Designing a minibinder against an ABM domain-containing protein

The target is an ABM domain-containing protein: MTNYDESTPFLLIARVQVKPGKVDEYIALAKATDEAVKASEPGMLHHTFDQDPDDPLKFVWSEVYKDDQAFLTHVSNPPVQDYVAKHQPLADDFRLEVYGTVGSECRAMMENFPVKIFETKFGYTRV

The starting minibinder is: KEELIKELKREYAETEIKKNEVQEEIANSGGASNHTKSTLAYLDFGKKLYMKMLKKRIEELEAQ

A model of the two together, with the target as the first chain:
């Protein structure tokens, strides 16, 4: 059984409410961002952009980070910074759910958004 | 190596300019939505981190 801390993986779900009429533009921006993250972030173990089956304006980034450092790298990464700036006028809401145990620096960053952090009680990660 | 160091220093200076612009927007954001405020906070945090990473990389290269 692995002890969970800032050096262990965690899951992050980012929920996006896209503005009416902006879906095609948002998907294009998201796809470019996904390609840049894939090319530059080996610590991002899973990264998908998924549409809500009941609301075509709602989307989720589903992300698995290797550890806290992988998240901080992601936050600092210039193409991710570019995405955040360009996404803001295309969306009405952006909020986070985190499943894992994260350190204080990651928590402080996450808390700039509406966020719910579910601390890991037990489990395993196959990586 | 010398060309890489020069490019990293340029990127550091450019990032600093952009970070200062974000900080100005934060200072002027008193009536902004929570969505806008969250975006600005993220950009400020991320640019600070990026500058730290660039500085560390420059220092490592100059020490070689």
């Amino acid at each position: 059984m692995t002890n969970y801390d800032e050096s262990t993986p965690f899951l992050l779900i980012a929920r996006v409410q896209v503005k009416p009429g902006k879906v095609d533009e948002y998907i294009a921006l998201a796809k470019a961002t996904d390609e840049a993250v894939k090319a530059s972030e080996p610590g991002m173990l899973h990264h998908t952009f998924d549409q809500d089956p009941d609301d075509p304006l709602k989307f989720v980034w589903s992300e698995v980070y290797k550890d806290d450092q992988a998240f901080l790298t992601h936050v600092s990464n210039p193409p991710v910074q570019d995405y955040v700036a360009k996404h803001q006028p295309l969306a009405d809401d952006f909020r986070l759910e985190v499943y894992g145990t994260v350190g204080s620096e990651c928590r402080a960053m996450m808390e700039n958004f509406p966020v719910k952090i579910f601390e890991t009680k037990f489990g395993y990660t196959r990586v | 190596k010398e060309e890489l160091i020069k490019e990293l220093k340029r990127e550091y200076a450019e990032t600093e300019i952009k970070k200062n612009e974000v900080q100005e927007e934060i200072a002027n954001s008193g009536g902004a939505s929570n969505h806008t405020k969250s975006t600005l906070a993220y950009l400020d945090f991320g640019k600070k981190l990026y500058m730290k990473m660039l500085k560390k990389r420059i220092e490592e290269l100059e020490a070689q």

All structures and effects on binding described here come from computation rather than measurement.

What does Y50N, in the binder's second helix, do to binding?

Prediction: Affinity stays about the same. Tyrosine rests against target S76 and P78, while the smaller asparagine hardly reaches them, so the ring appears dispensable. The starting sequence remains the working design.

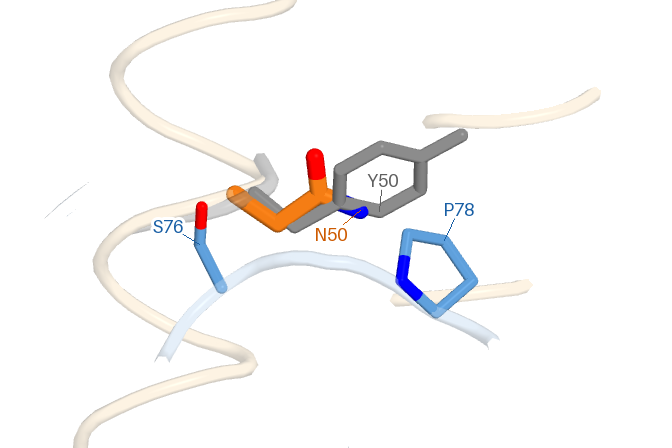
Y50N beside target S76 and P78, with the old side chain gray, the new one orange and target residues blue. These views use one predicted model apiece and draw its polar contacts as dashes; the text counts only contacts that most of the models share.

How does T39L, earlier in the same helix, fare?

Prediction: There is little change in expected affinity. Leucine keeps threonine's contacts with target V84 and Q88 and adds H87 and F113. However, binder H35 trades its hydrogen bonds to the backbone of target Q88 and A91 for one to H87. The gains and losses may cancel, and T39 stays.

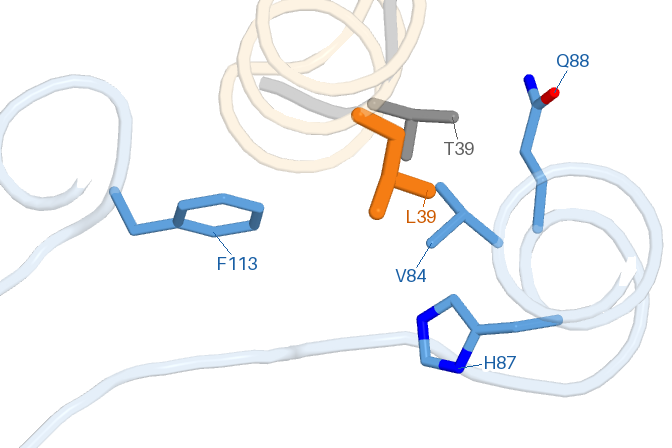
T39L with target V84, H87, Q88 and F113.

What if Y50F removes the tyrosine's hydroxyl?

Prediction: Binding is essentially unchanged. Phenylalanine lies against target S76 and P78 as tyrosine does, suggesting that the hydroxyl adds little. The substitution is not kept.

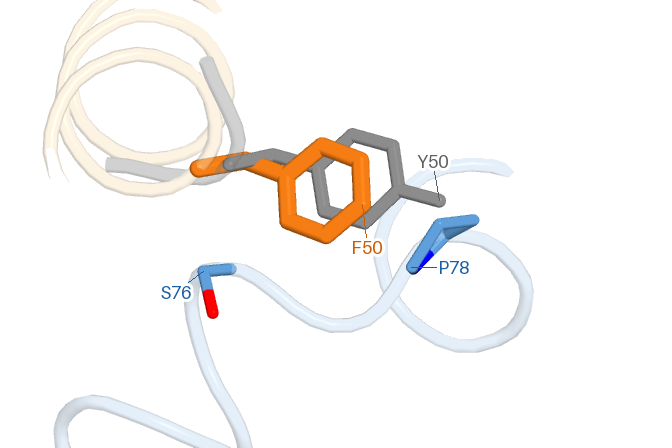
Y50F with target S76 and P78.

What happens when L43Q puts an amide in the binder's second helix?

Prediction: Expected affinity falls sharply. Leucine sits against target Q81, V84 and A85, whereas the glutamine variant cannot be placed reliably on the target. A polar amide probably suits this largely nonpolar patch poorly.

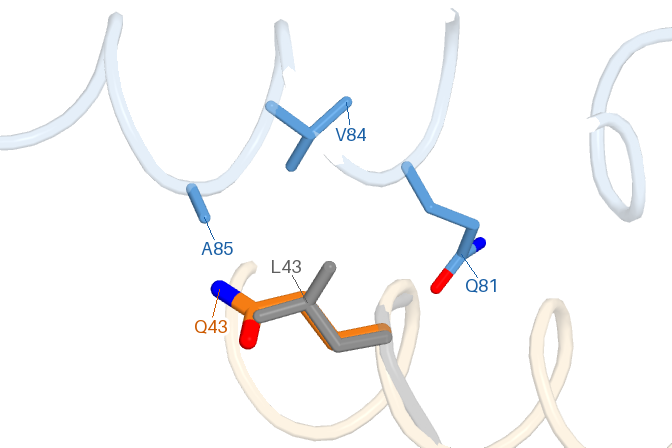
L43Q laid onto the earlier design's pose, with target Q81, V84 and A85.

How does glutamine do at binder position 50, as Y50Q?

Prediction: This substitution is expected to hurt. Glutamine only grazes target S76 and P78, where the ring makes fuller contact. Asparagine loses that contact without a penalty, so the contacts alone do not explain the difference.

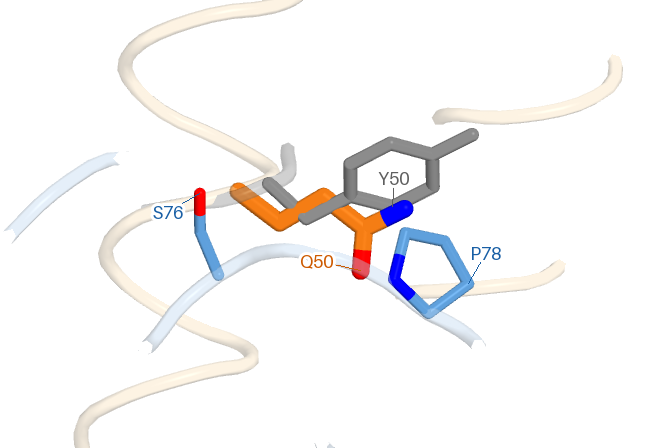
Y50Q near target S76 and P78.

What follows when G46N adds a side chain along the binder's second helix?

Prediction: Modelled binding is far weaker. Glycine lightly brushes target V75, S76 and Q81, and with asparagine no dependable bound arrangement emerges. The helix may approach too closely here to leave room for a side chain.

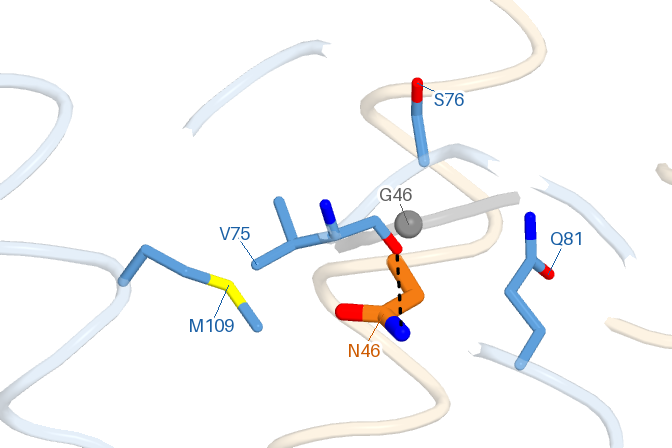
G46N with target V75, S76, Q81 and M109.

What does the small, polar serine of L43S do?

Prediction: It is expected to weaken binding greatly. Serine forms a hydrogen bond to target Q81 but gives up leucine's contacts with V84 and A85. The new bond apparently cannot replace that nonpolar fit.

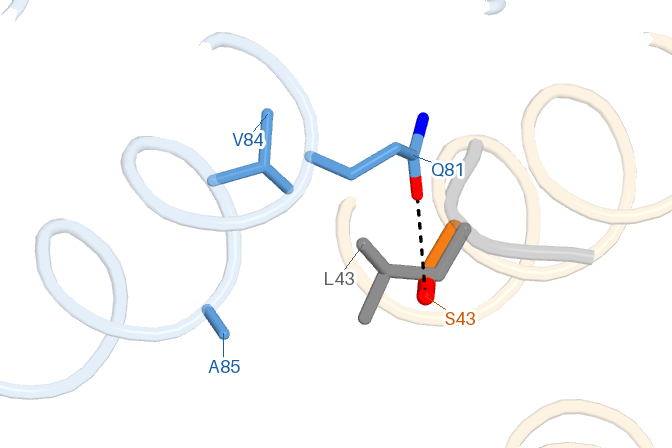
L43S with target Q81, V84 and A85.

And how does serine fare in Y50S?

Prediction: Computed affinity is lower. The ring's contacts with target S76 and P78 give way to a hydrogen bond with the S76 backbone. Such a bond may earn little, since its partners must first give up bonds to water.

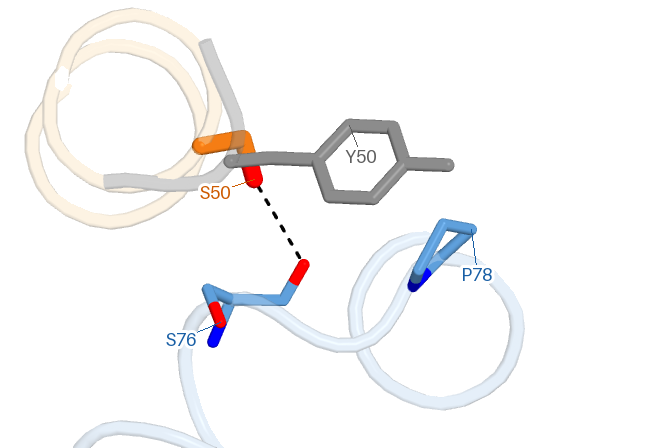
Y50S beside target S76 and P78.

What comes of S38N, which exchanges polar residues in the binder's second helix?

Prediction: Affinity holds roughly steady. Asparagine loses serine's hydrogen bond to the backbone of target N112 but still touches F113, and binder H35 gains contact with target D93. The serine's bond seems inessential, though the working design keeps S38.

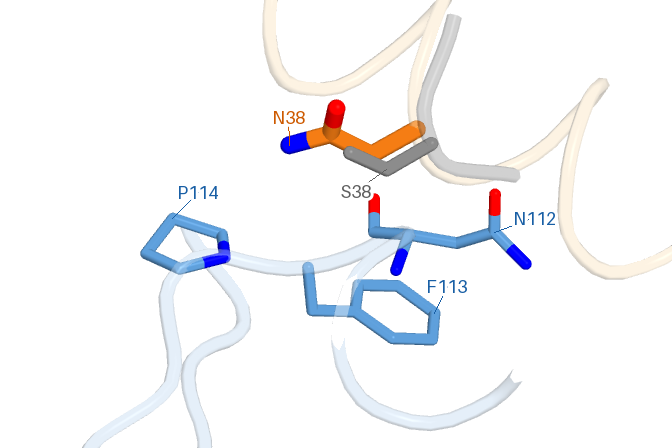
S38N with target N112, F113 and P114.

What is the effect of an aromatic ring in L43Y?

Prediction: Expected affinity is much lower. Leucine's fit against target Q81, V84 and A85 is replaced by a complex too uncertain to interpret. Tyrosine may be too bulky or differently shaped for this patch.

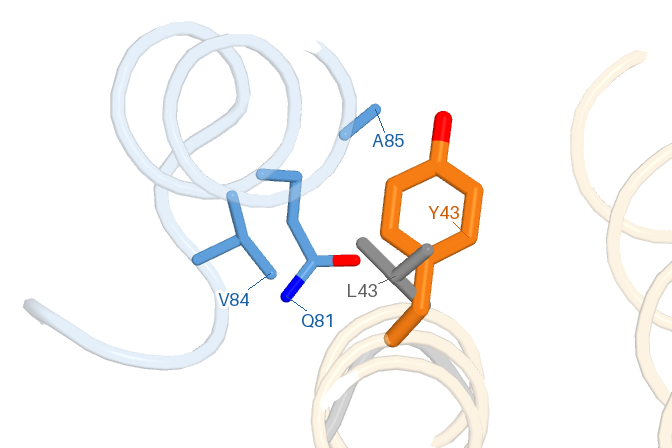
L43Y with target Q81, V84 and A85.

How does the binder respond to a nonpolar side chain in G46L?

Prediction: Modelled binding weakens severely. Glycine lies close to target V75, S76 and Q81, but the leucine variant has no trustworthy placement. With polar and nonpolar replacements both costly, lack of space is the likelier cause.

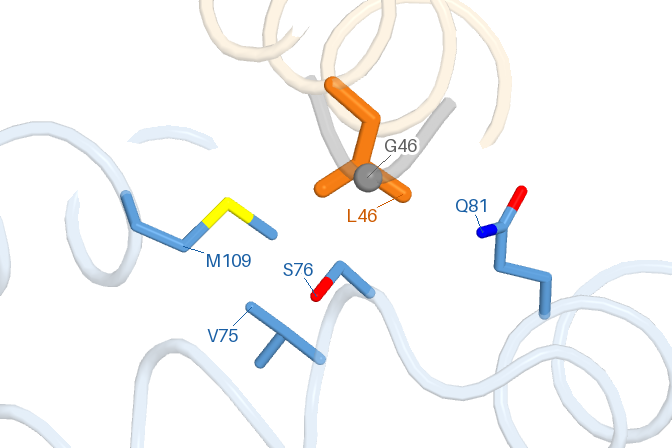
G46L with target V75, S76, Q81 and M109.

What if K47T removes the positive charge at the next binder position?

Prediction: Binding is about as strong as before. Lysine and threonine each only skim target Q81. New contacts elsewhere, of binder H35 with target H87 and binder Y42 with target V80, bring no clear benefit, and K47 stays.

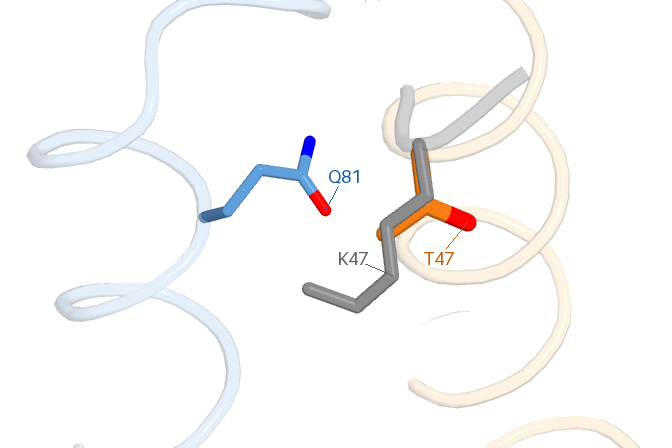
K47T beside target Q81.

What happens when L43I swaps leucine for its isomer?

Prediction: Computed affinity drops steeply. Isoleucine still meets target V84 and A85 but loses Q81. It is about as hydrophobic as leucine and branches nearer the backbone, so this site appears to select for shape as well as chemistry.

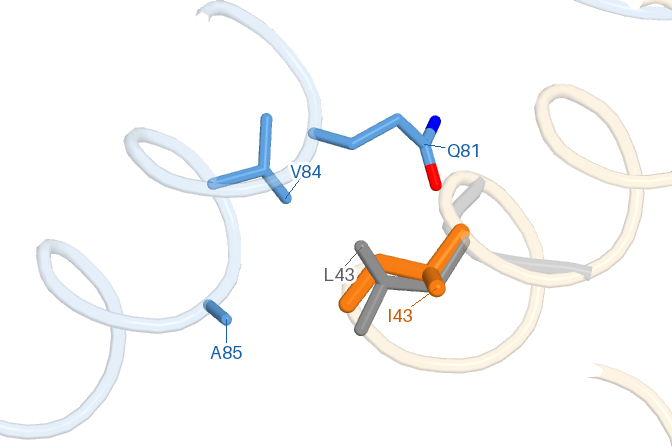
L43I with target Q81, V84 and A85.

What does removing a hydroxyl in the binder's second helix, through Y42F, do?

Prediction: It is expected to strengthen binding. Either ring nestles among target V75, V84, M109 and F113, so no new contact explains the gain. These neighbors are all nonpolar, and phenylalanine plausibly avoids the cost of burying a hydroxyl among them. This variant becomes the working design.

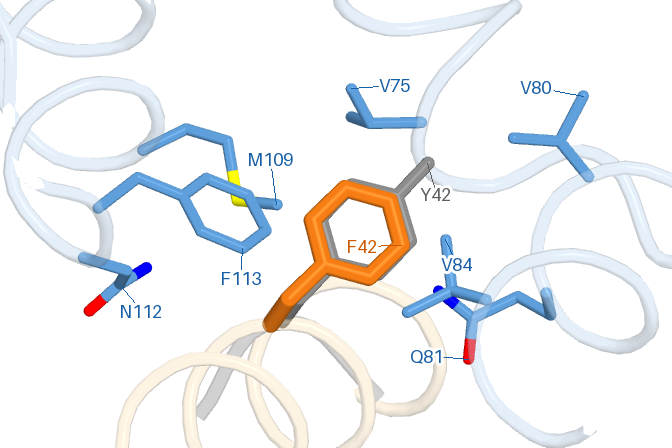
Y42F amid target V75, V80, Q81, V84, M109, N112 and F113.

With binder F42 in place, how does Y50H fare?

Prediction: Affinity hardly moves. Histidine contacts target P78, as tyrosine does in the working design. Binder F42 gains target Q81, and binder F45 trades target A108 for V75, with no evident net effect. Y50 is retained.

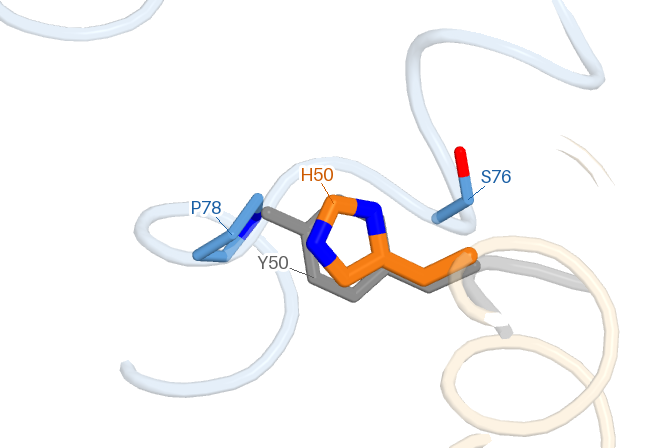
Y50H with target S76 and P78.

What about H35N, toward the start of the binder's second helix?

Prediction: Modelled binding is weaker. Histidine hydrogen-bonds to the backbone of target Q88 and A91 and also lies against D92 and D93. Asparagine makes only glancing contact with Q88 and A91, probably because it is too short to reproduce those interactions.

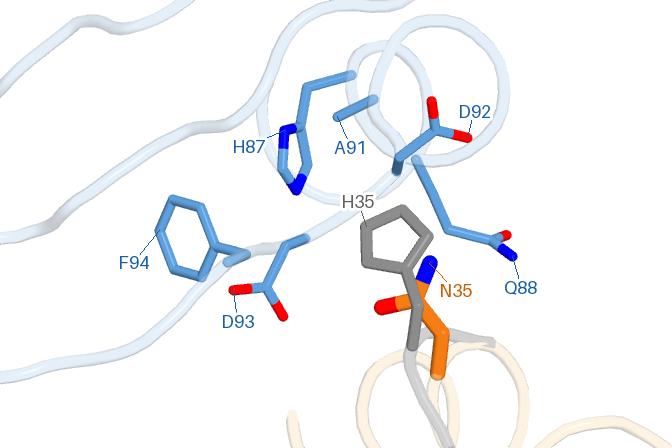
H35N with target H87, Q88, A91, D92, D93 and F94.

What does a longer polar side chain bring in S38Q?

Prediction: No appreciable change in affinity is expected. Glutamine drops the hydrogen bond to the backbone of target N112, keeps F113 and reaches P114. The trade looks even, and it is not carried forward.

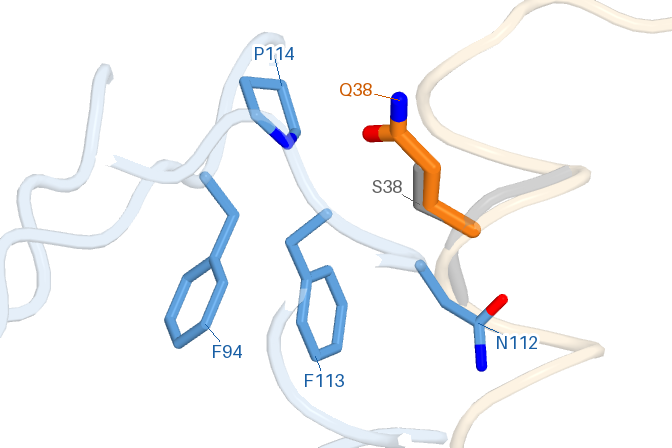
S38Q with target F94, N112, F113 and P114.

How does a positive charge, introduced by H35K, affect binding?

Prediction: Computed affinity falls. Lysine preserves the hydrogen bonds to the backbone of target Q88 and A91, but loses the ring's close fit against A91, D92 and D93 and brings its charge near target K19. Lost contact and repulsion may both contribute.

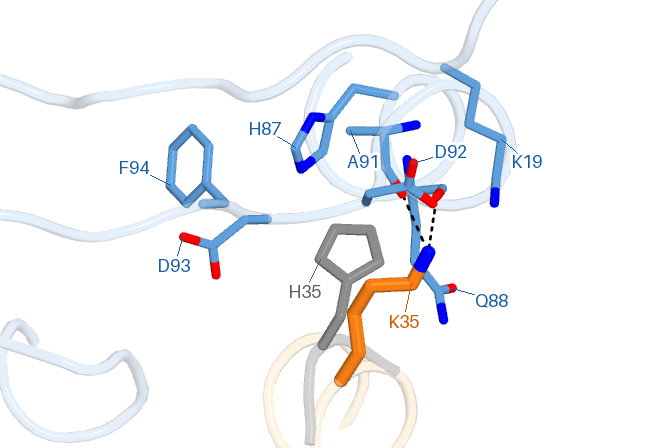
H35K with target K19, H87, Q88, A91, D92, D93 and F94.

What happens when F45M replaces a ring in the binder's second helix with a flexible chain?

Prediction: Expected affinity rises. Methionine touches target A108 and M109, just as phenylalanine does, so the contacts leave the gain unexplained. Its flexibility may let it settle more comfortably against the target helix. The substitution joins the working design.

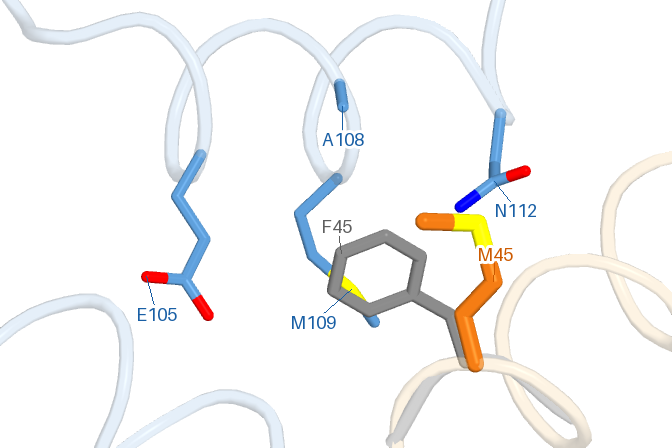
F45M with target E105, A108, M109 and N112.

The best design overall carries Y42F and F45M and is predicted to bind far more strongly than the start: KEELIKELKREYAETEIKKNEVQEEIANSGGASNHTKSTLAFLDMGKKLYMKMLKKRIEELEAQ

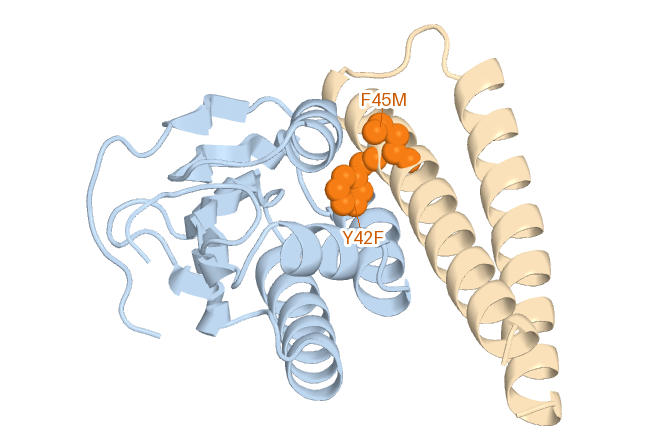
The final complex, with the target pale blue, the binder pale orange and the side chains of Y42F and F45M as orange spheres.

For this target, the predictions favor a binder helix with a closely fitted nonpolar center. In the confidently modelled final interface, binder F42 offers a ring without a hydroxyl to target V75, V84, M109 and F113, and binder M45 lays a flexible nonpolar chain against target A108 and M109. Binder position 43 calls for leucine against target Q81, V84 and A85, and position 46 for glycine. Toward one end, binder H35 is favored, combining ring contacts with hydrogen bonds to the target backbone.

Binder positions 38, 39 and 47 tolerate the substitutions tried without improving. Position 50 accepts tyrosine, phenylalanine, histidine or asparagine, but predicted affinity is lower with glutamine or serine, as it is with asparagine or lysine at position 35. Above all, the predictions argue against adding bulk at binder G46 or replacing binder L43, even with its isomer.